The target is a bacterial glutaredoxin, with the sequence: MRTLEIELFTSPGCPRCARLRTLVDAYAARARSGVHVCVVDVVAELDRAVELGVRATPALVVDGRLVLTGTPTPARLRSLLDERLGRSRGKRE

The starting antibody Fv, numbered sequentially along each chain, was: VH: QVQLQQSGADLVRPGASVKLSCTASGFTFADAFMHWVKQRPEQGLEWIGRIDVEDGRTKYAPKFQDKATLTADTSSNTAYLQLSSLTSEDTAVYYCGRIGRDGSWGQGTTLTVSS VL: DIVMTQSQKLMSTSVGDRVSITCKASQIANEFLAWYQQKPGQSPKPLIYLISKRDTGVPDRFTGSGSGTDFTLTINNVQSDDLADYFCLQLDPRLSTFGAGTKLELK

The predicted pose of the binder on its target:
């Protein structure tokens, strides 16, 4: 079974990145299984961030595609990730 | 220590092709993006394009789409810039480099196209 | 495509001065804006990445700022070693673009 791969693109000294990190970690903790979160330093992955269309940090990339930038409400984040978690399980299983 | 060693100066005829090299050390070349930049005498910097060494995918500025070909050889840790149909407008210094992280650039290769 | 404009081609200054070099994007730019220094006969040297982050070994008298379309490299307490050409660079998924450069020289 493949997992939903969440990459959180951050930059050094980014308060909004810390807030989104908190929301994503809370989502991952509530997911029963099939969610993996990786924090990506945009400086270390600059060319890849540019290729993915990241324009600012924080940014959320899910299964290799840019989903959002900035810090959404908890409800919006949950809605976006729930939708993708459902697609990922149905499509990859 | 990151190091990018570029091939030596070259003098070529109009209409010919040339292949410039950039040999890397001090980082994992196979995972790198390698960028190429042109600088004509007393002019600014022009981005030519870049290659994703991992899979060979390239992107070019429109101006260089029909002029430049970027390749890489992981067995020798070497990136290449091939320039075709040379004219006097191709006389320049050519740099290879990594943008952002490390920020390392080669010493440049001077290409002279003699009419 | 984003065009990066450095309106000043040449700026004259004195040691000890504060100098601001500007770079303007033709449309709303991303955070992947960098500044490079180039001395005669040398390859470009990175100064600033992500608009305002100094690269390793860059003195704190170099500061980057800006947002939207307007970006500035500020050099406080200019030293003779700072006399060089300065270029901004905007990274973009399709076409990365340099400004035309600003030469900093002594009065």
């Amino acid at each position: 079974m493949r997992t939903l791969e969440i990459e959180l693109f951050t930059s050094p000294g980014c308060p909004r990145c810390a807030r989104l990190r908190t929301l994503v970690d809370a989502y991952a903790a509530r997911a029963r299984s099939g969610v993996h979160v990786c924090v990506v330093d945009v400086v270390a992955e600059l060319d890849r961030a540019v290729e993915l269309g990241v324009r600012a940090t924080p940014a959320l990339v899910v299964d290799g595609r840019l989903v959002l930038t900035g810090t959404p409400t908890p409800a919006r984040l949950r809605s976006l990730l729930d939708e993708r978690l459902g697609r990922s399980r149905g499509k990859r299983e | 220590q990151v190091q990018l060693q570029q091939s030596g100066a070259d003098l070529v005829r109009p209409g010919a092709s040339v292949k410039l090299s950039c040999t890397a050390s001090g980082f994992t070349f196979a995972d790198a993006f390698m960028h190429w930049v042109k600088q004509r005498p007393e002019q600014g910097l022009e981005w030519i394009g870049r290659i994703d060494v991992e899979d060979g995918r390239t992107k070019y500025a429109p101006k260089f789409q029909d002029k430049a070909t970027l390749t890489a050889d992981t067995s020798s840790n070497t990136a290449y810039l091939q320039l075709s149909s040379l004219t006097s407008e191709d006389t320049a210094v050519y740099y290879c480099g990594r943008i952002g992280r490390d920020g390392s650039w080669g010493q440049g290769t001077t290409l002279t196209v003699s009419s | 495509d984003i065009v990066m404009t450095q309106s000043q081609k040449l700026m004259s200054t004195s040691v000890g001065d504060r100098v601001s070099i500007t770079c303007k994007a033709s449309q709303i730019a991303n955070e992947f804006l960098a500044w490079y220094q180039q001395k005669p006969g040398q390859s470009p040297k990175p100064l600033i990445y992500l608009i305002s982050k100094r690269d390793t070994g860059v003195p704190d008298r170099f500061t980057g700022s800006g947002s939207g379309t307007d970006f500035t490299l500020t050099i406080n307490n200019v030293q003779s070693d700072d006399l060089a050409d300065y270029f901004c660079l905007q990274l973009d998924p399709r076409l990365s673009t340099f400004g035309a450069g600003t030469k900093l020289e002594l009065k």

All structures and outcomes described here were computed, and no affinity was measured.

The first design combined light Glu31Arg and light Lys53Asn. In CDR-L1, Glu31 had paired backbones with target Arg55, packed against Ala56, and hydrogen-bonded to the side chain and backbone of Thr57. In CDR-L2, Lys53 had bonded to the backbone of target Pro12. The predicted consequence was weaker binding, and the starting antibody remained the current lead. No reliable pose emerged, so neither mutation could be singled out.

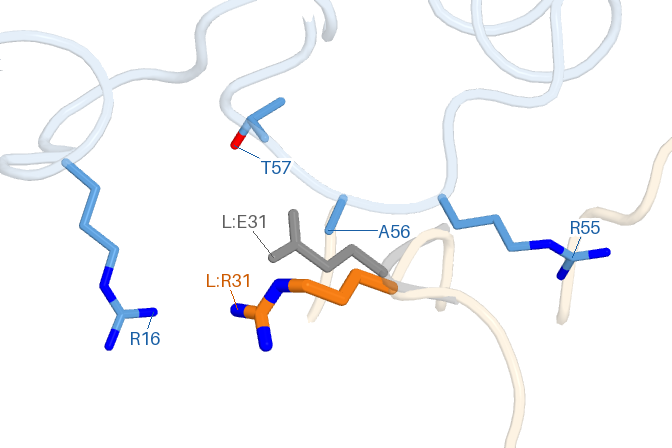
Light Glu31Arg near target Arg16, Arg55, Ala56 and Thr57, with the old side chain gray, the new one orange and target residues blue. These views use one predicted model apiece and draw its polar contacts as dashes; the text counts only contacts that most of the models share.

Heavy Phe33Tyr was paired with light Pro93Lys. Phe33, in CDR-H1, had rested against Asp47 and Glu51 on a target helix, and Pro93, in CDR-L3, against Val50. In a word, the prediction was better, and by a wide margin, so this design became the current lead. Tyr33 packed against target Asp47, and Lys93 against Glu51. A hydroxyl and a positive charge plausibly suited this acidic surface, although their contributions were not separated.

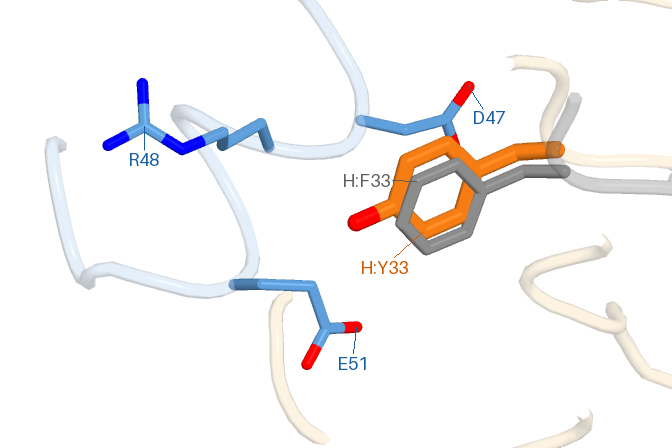
Heavy Phe33Tyr beside target Asp47, Arg48 and Glu51.

Heavy Asp52Tyr replaced a CDR-H2 residue with no steady target contact. The model indicated a probable improvement, and the mutation was carried forward. Tyr52 made no steady contact either, but heavy Tyr33 now packed against target Arg48 and hydrogen-bonded to Glu51. Heavy Arg57 also packed against that glutamate, while heavy Lys59 lost its salt bridge to it. The benefit was probably indirect, arising from repositioned neighbors or less negative charge facing the helix.

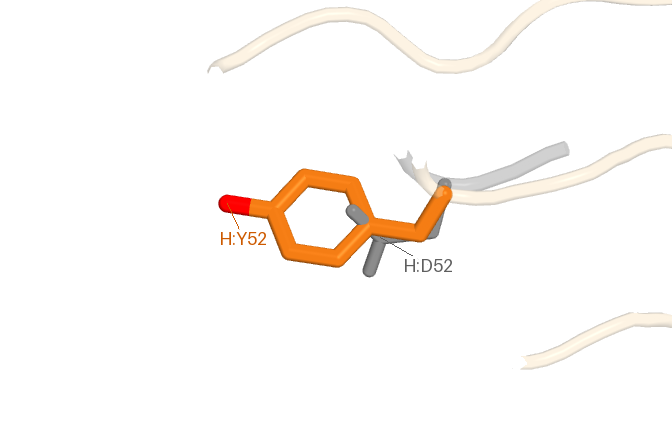
Heavy Asp52Tyr, with no target residue close enough to draw.

Light Glu31Arg was then tested alone, replacing the glutamate that engaged target Arg55, Ala56 and Thr57. Predicted binding worsened sharply against the current lead. Arg31 preserved the backbone pairing with Arg55 and the packing on Ala56, but no longer bonded to Thr57. Losing a hydrogen-bond acceptor and placing a positive charge near target Arg55 may both have mattered.

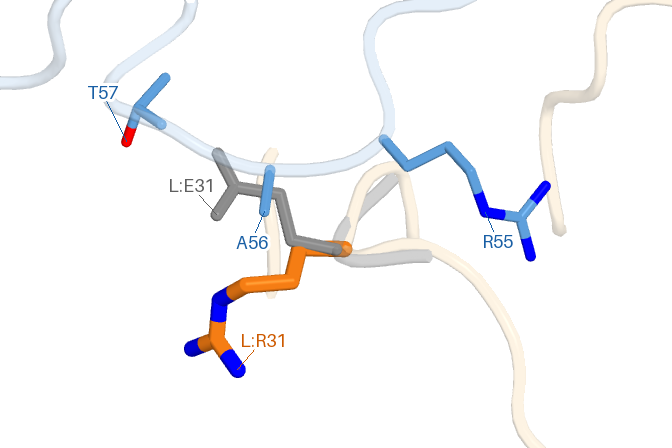
Light Glu31Arg beside target Arg55, Ala56 and Thr57.

The next design joined heavy Gly100Asp with light Phe32Met. Gly100, in CDR-H3, had only grazed target Leu46, whereas Phe32, in CDR-L1, had covered Val42, Leu46, Ala49, Val50, Val54 and Arg55. The computed verdict was much worse, and the current lead stood. Without a dependable pose, the cause remained uncertain, though an aspartate near target Leu46 and Asp47 could have been crowded or repelled.

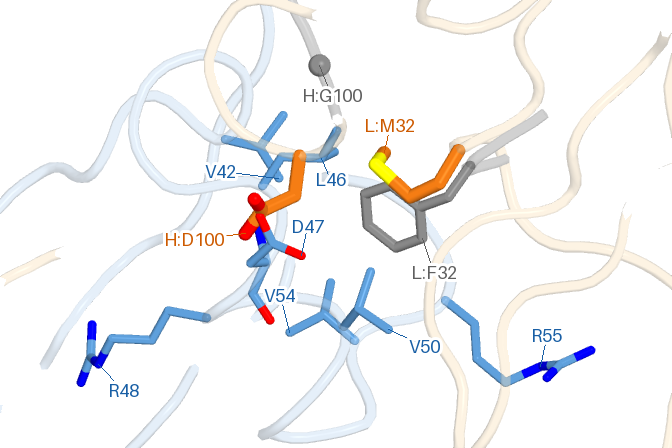
Light Phe32Met and heavy Gly100Asp, overlaid on the current lead's pose, near target Val42, Leu46, Asp47, Arg48, Val50, Val54 and Arg55.

Heavy Tyr33His accompanied heavy Ile99Leu. Tyr33 had packed against target Asp47 and Arg48 and bonded to Glu51, while Ile99, in CDR-H3, had brushed Leu46 and Asp47. The model pointed to a probable impairment, and both mutations were dropped. Leu99 remained peripheral, and His33 kept only the Asp47 packing. The smaller ring may have lacked tyrosine's reach.

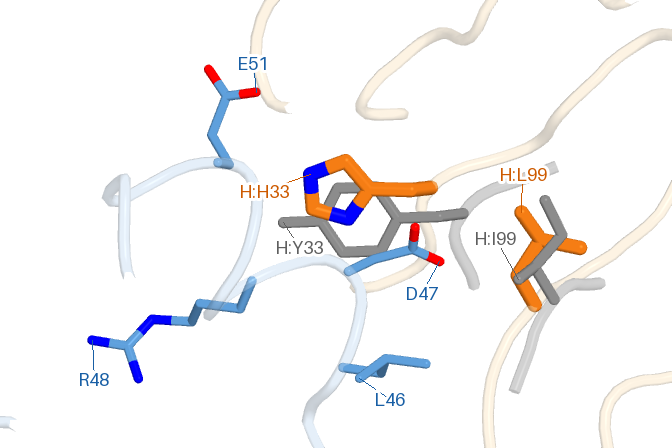
Heavy Tyr33His and Ile99Leu near target Leu46, Asp47, Arg48 and Glu51.

Light Glu31Lys again changed the residue lying along target Arg55, Ala56 and Thr57. Binding was predicted to weaken, so the glutamate stayed. Lys31 retained the Arg55 and Ala56 contacts and hydrogen-bonded to target Ser11 and Thr57, but lost the bond to the Thr57 backbone. Since arginine had also lost that bond, this site appeared to prefer an acceptor over a positively charged donor.

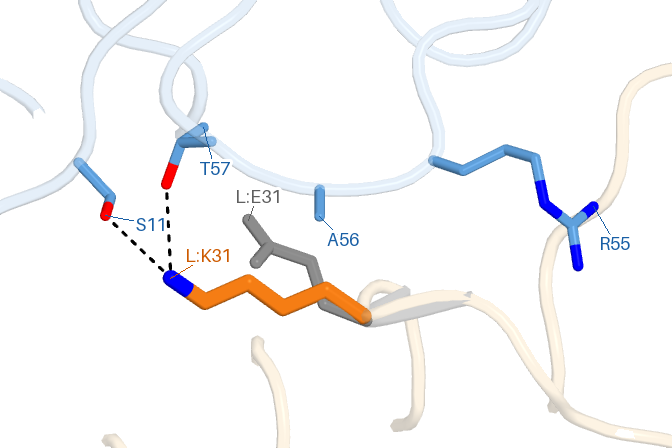
Light Glu31Lys beside target Ser11, Arg55, Ala56 and Thr57.

Heavy Tyr33Met was combined with light Leu91Tyr. Tyr33 had spanned target Asp47, Arg48 and Glu51, and Leu91, in CDR-L3, had packed against Leu46 and Val50. Put briefly, the prediction was worse than for the current lead. Tyr91 kept that packing and bonded to target Asp47, but heavy His35 lost its hold on the same aspartate. Met33 touched target Asp47 and Glu51 without hydrogen bonding. The new bond apparently failed to repay these losses.

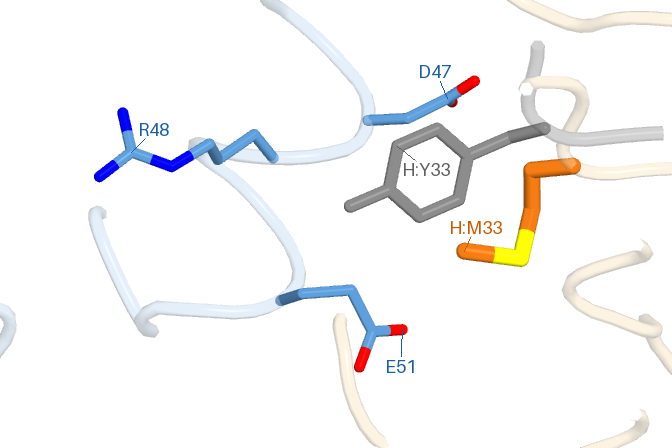
Heavy Tyr33Met beside target Asp47, Arg48 and Glu51.

Light Asn30Asp and light Lys93Ile came next. Asn30, in CDR-L1, had lain against target Arg55, and Lys93 against Glu51. A large impairment was predicted, and neither was kept. Asp30 formed a salt bridge with target Arg55, but that arginine lost its salt bridge to light Asp92 and its hydrogen bond to the light Ile28 backbone. Ile93 still touched target Glu51, without a complementary charge. Either change could have explained the decline.

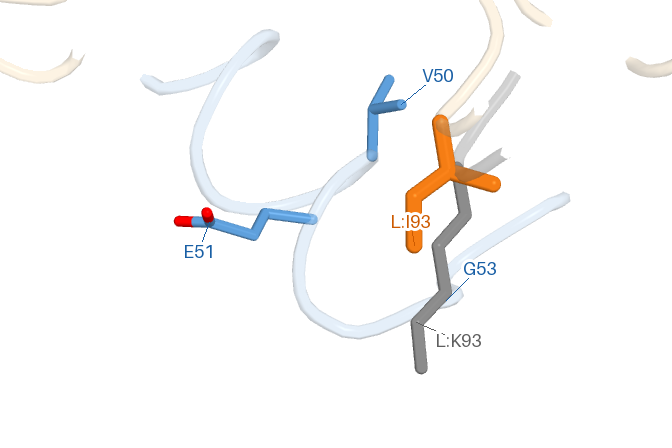
Light Lys93Ile near target Val50, Glu51 and Gly53.

Heavy Arg57Ala removed a CDR-H2 side chain that had packed against target Glu51 and formed a salt bridge with it. Modelled binding worsened, so the arginine was retained. Ala57 made no steady contact, and heavy Tyr33 lost its bond to target Glu51. Heavy Lys59 took up a salt bridge there, but seemed an incomplete substitute.

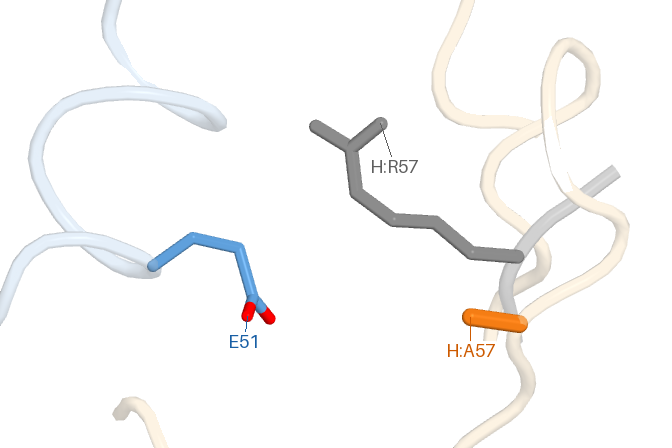
Heavy Arg57Ala near target Glu51.

Light Ala29Met enlarged a CDR-L1 residue at the fringe of target Arg55. The computed result, in short, was worse, leaving the current lead unchanged. Met29 gained no real contact, and light Ile28 and Asp92 again released target Arg55. The added bulk may have shifted the loop, which new contacts from heavy Arg101 to target Asp41 and Val43 did not offset.

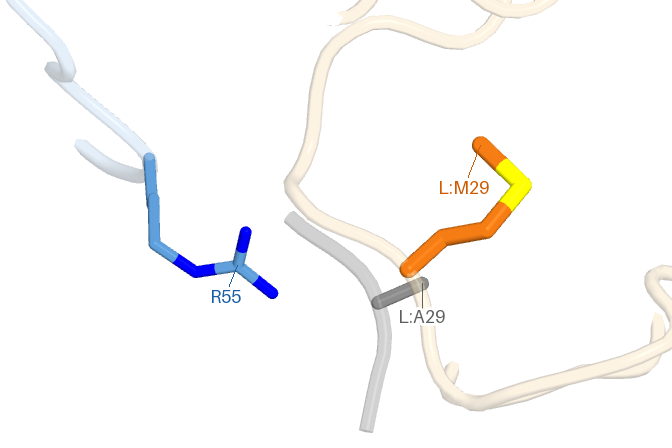
Light Ala29Met near target Arg55.

Heavy Arg101Lys was paired with light Leu95Ala. Arg101, in CDR-H3, had packed against target Val43, while Leu95, in CDR-L3, had no steady contact. The model showed a probable improvement, and this design became the current lead. Lys101 still touched target Val43, Ala95 remained uninvolved, and light Lys53 lost its bond to target Pro12. The contacts did not explain the gain.

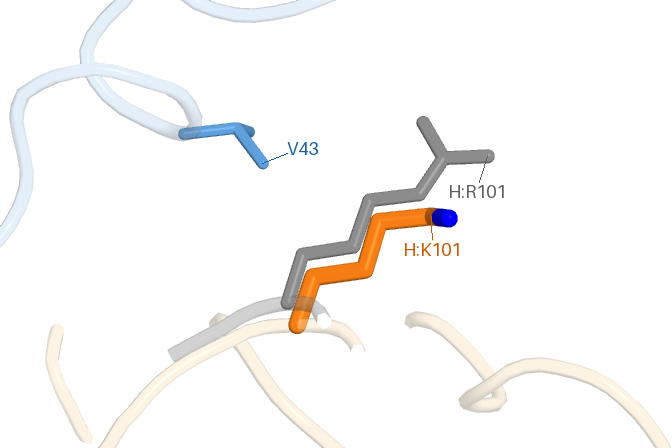
Heavy Arg101Lys beside target Val43.

Heavy Glu54Gly and heavy Asp55Ser removed acidic CDR-H2 side chains that had no steady target contact. Predicted binding held about level, and the current lead was kept. Neither replacement engaged the target, suggesting that these charges lay too far away to matter much.

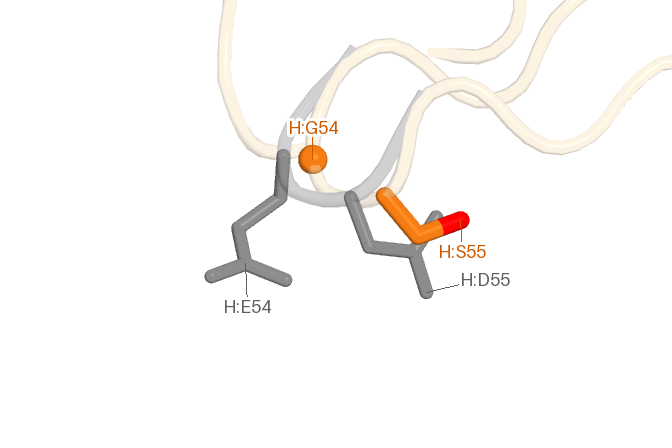
Heavy Glu54Gly and Asp55Ser, with no target residue close enough to draw.

Heavy Arg50Lys altered another CDR-H2 salt-bridge partner of target Glu51. The prediction could be summed up as neutral, and the arginine stayed. Lys50 paired with target Asp47 instead, apparently trading one acidic partner for a comparable one.

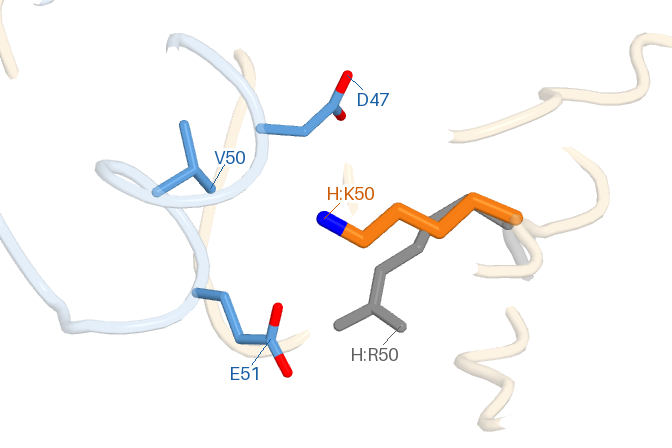
Heavy Arg50Lys near target Asp47, Val50 and Glu51.

Light Phe32Leu and light Leu91Phe exchanged side chains. Both residues had touched target Leu46 and Val50, with Phe32 also reaching Val42, Val54 and Arg55. The model suggested a probable tie, so the current lead remained. Leu32 touched only target Leu46, Phe91 covered Leu46 and Val50, and light Glu31 lost its bond to the target Thr57 side chain. The ring at 91 may have compensated for the smaller residue at 32.

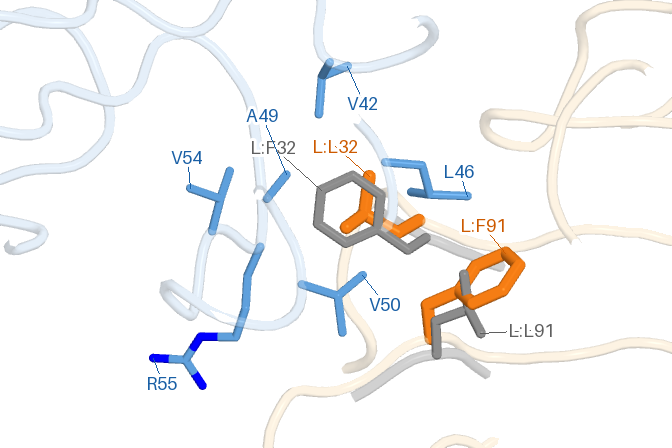
Light Phe32Leu and Leu91Phe near target Val42, Leu46, Ala49, Val50, Val54 and Arg55.

Light Phe32Tyr was combined with light Leu50Pro. Phe32 had covered the hydrophobic patch around target Leu46 and Val50, and Leu50, in CDR-L2, had packed against Val42. Binding was predicted to worsen greatly, and the design was set aside. Tyr32 kept its packing and bonded to the target Val54 backbone, while Pro50 merely skimmed Val43. Light Ile28 and Asp92 lost target Arg55, and light Glu31 lost the Thr57 side chain. Either the hydroxyl or the proline might have displaced the light-chain loops.

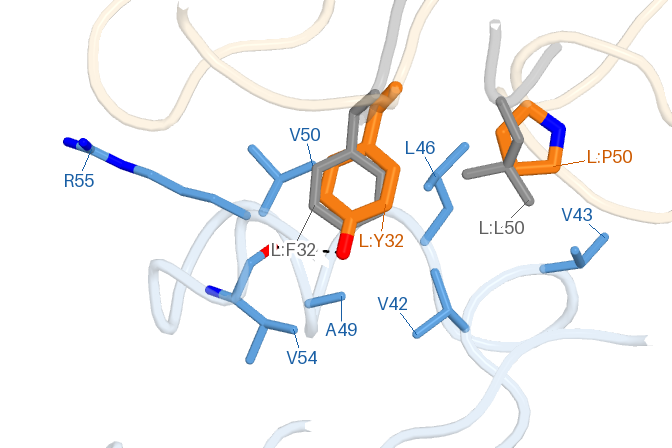
Light Phe32Tyr and Leu50Pro near target Val42, Val43, Leu46, Ala49, Val50, Val54 and Arg55.

The best design overall carried heavy Phe33Tyr, Asp52Tyr and Arg101Lys with light Pro93Lys and Leu95Ala. It had a confidently modelled interface and was predicted to bind far better than the starting antibody. Its sequence was: VH: QVQLQQSGADLVRPGASVKLSCTASGFTFADAYMHWVKQRPEQGLEWIGRIYVEDGRTKYAPKFQDKATLTADTSSNTAYLQLSSLTSEDTAVYYCGRIGKDGSWGQGTTLTVSS VL: DIVMTQSQKLMSTSVGDRVSITCKASQIANEFLAWYQQKPGQSPKPLIYLISKRDTGVPDRFTGSGSGTDFTLTINNVQSDDLADYFCLQLDKRASTFGAGTKLELK

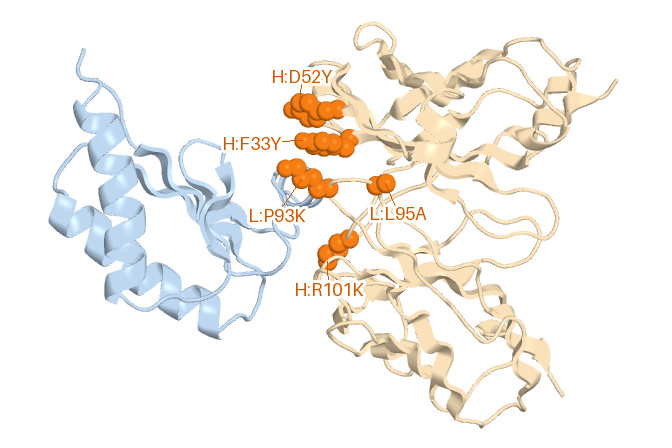
The whole final complex, with the target pale blue, the antibody pale orange and side chains that differ from the start as orange spheres.

Taken together, the predictions favored polar and basic partners for target Asp47 and Glu51: tyrosine at heavy 33, histidine at heavy 35, arginine or lysine at heavy 50, and arginine at heavy 57. Lysine at light 93 also featured, ending against target Gly53, though it was never tested alone. The nonpolar surface of target Val42, Leu46, Val50 and Val54 suited hydrophobic side chains at light 32, 50 and 91, with a phenylalanine at either 32 or 91. The target loop from Arg55 to Thr57 was best served by glutamate at light 31, aspartate at light 92 and the backbone of light 28.

The predictions disfavored a positive charge at light 31, added bulk at light 29 and truncation of heavy Arg57. Every design that loosened the hold of light Ile28 and Asp92 on target Arg55 was predicted to bind less well, even when it formed a new salt bridge or hydrogen bond.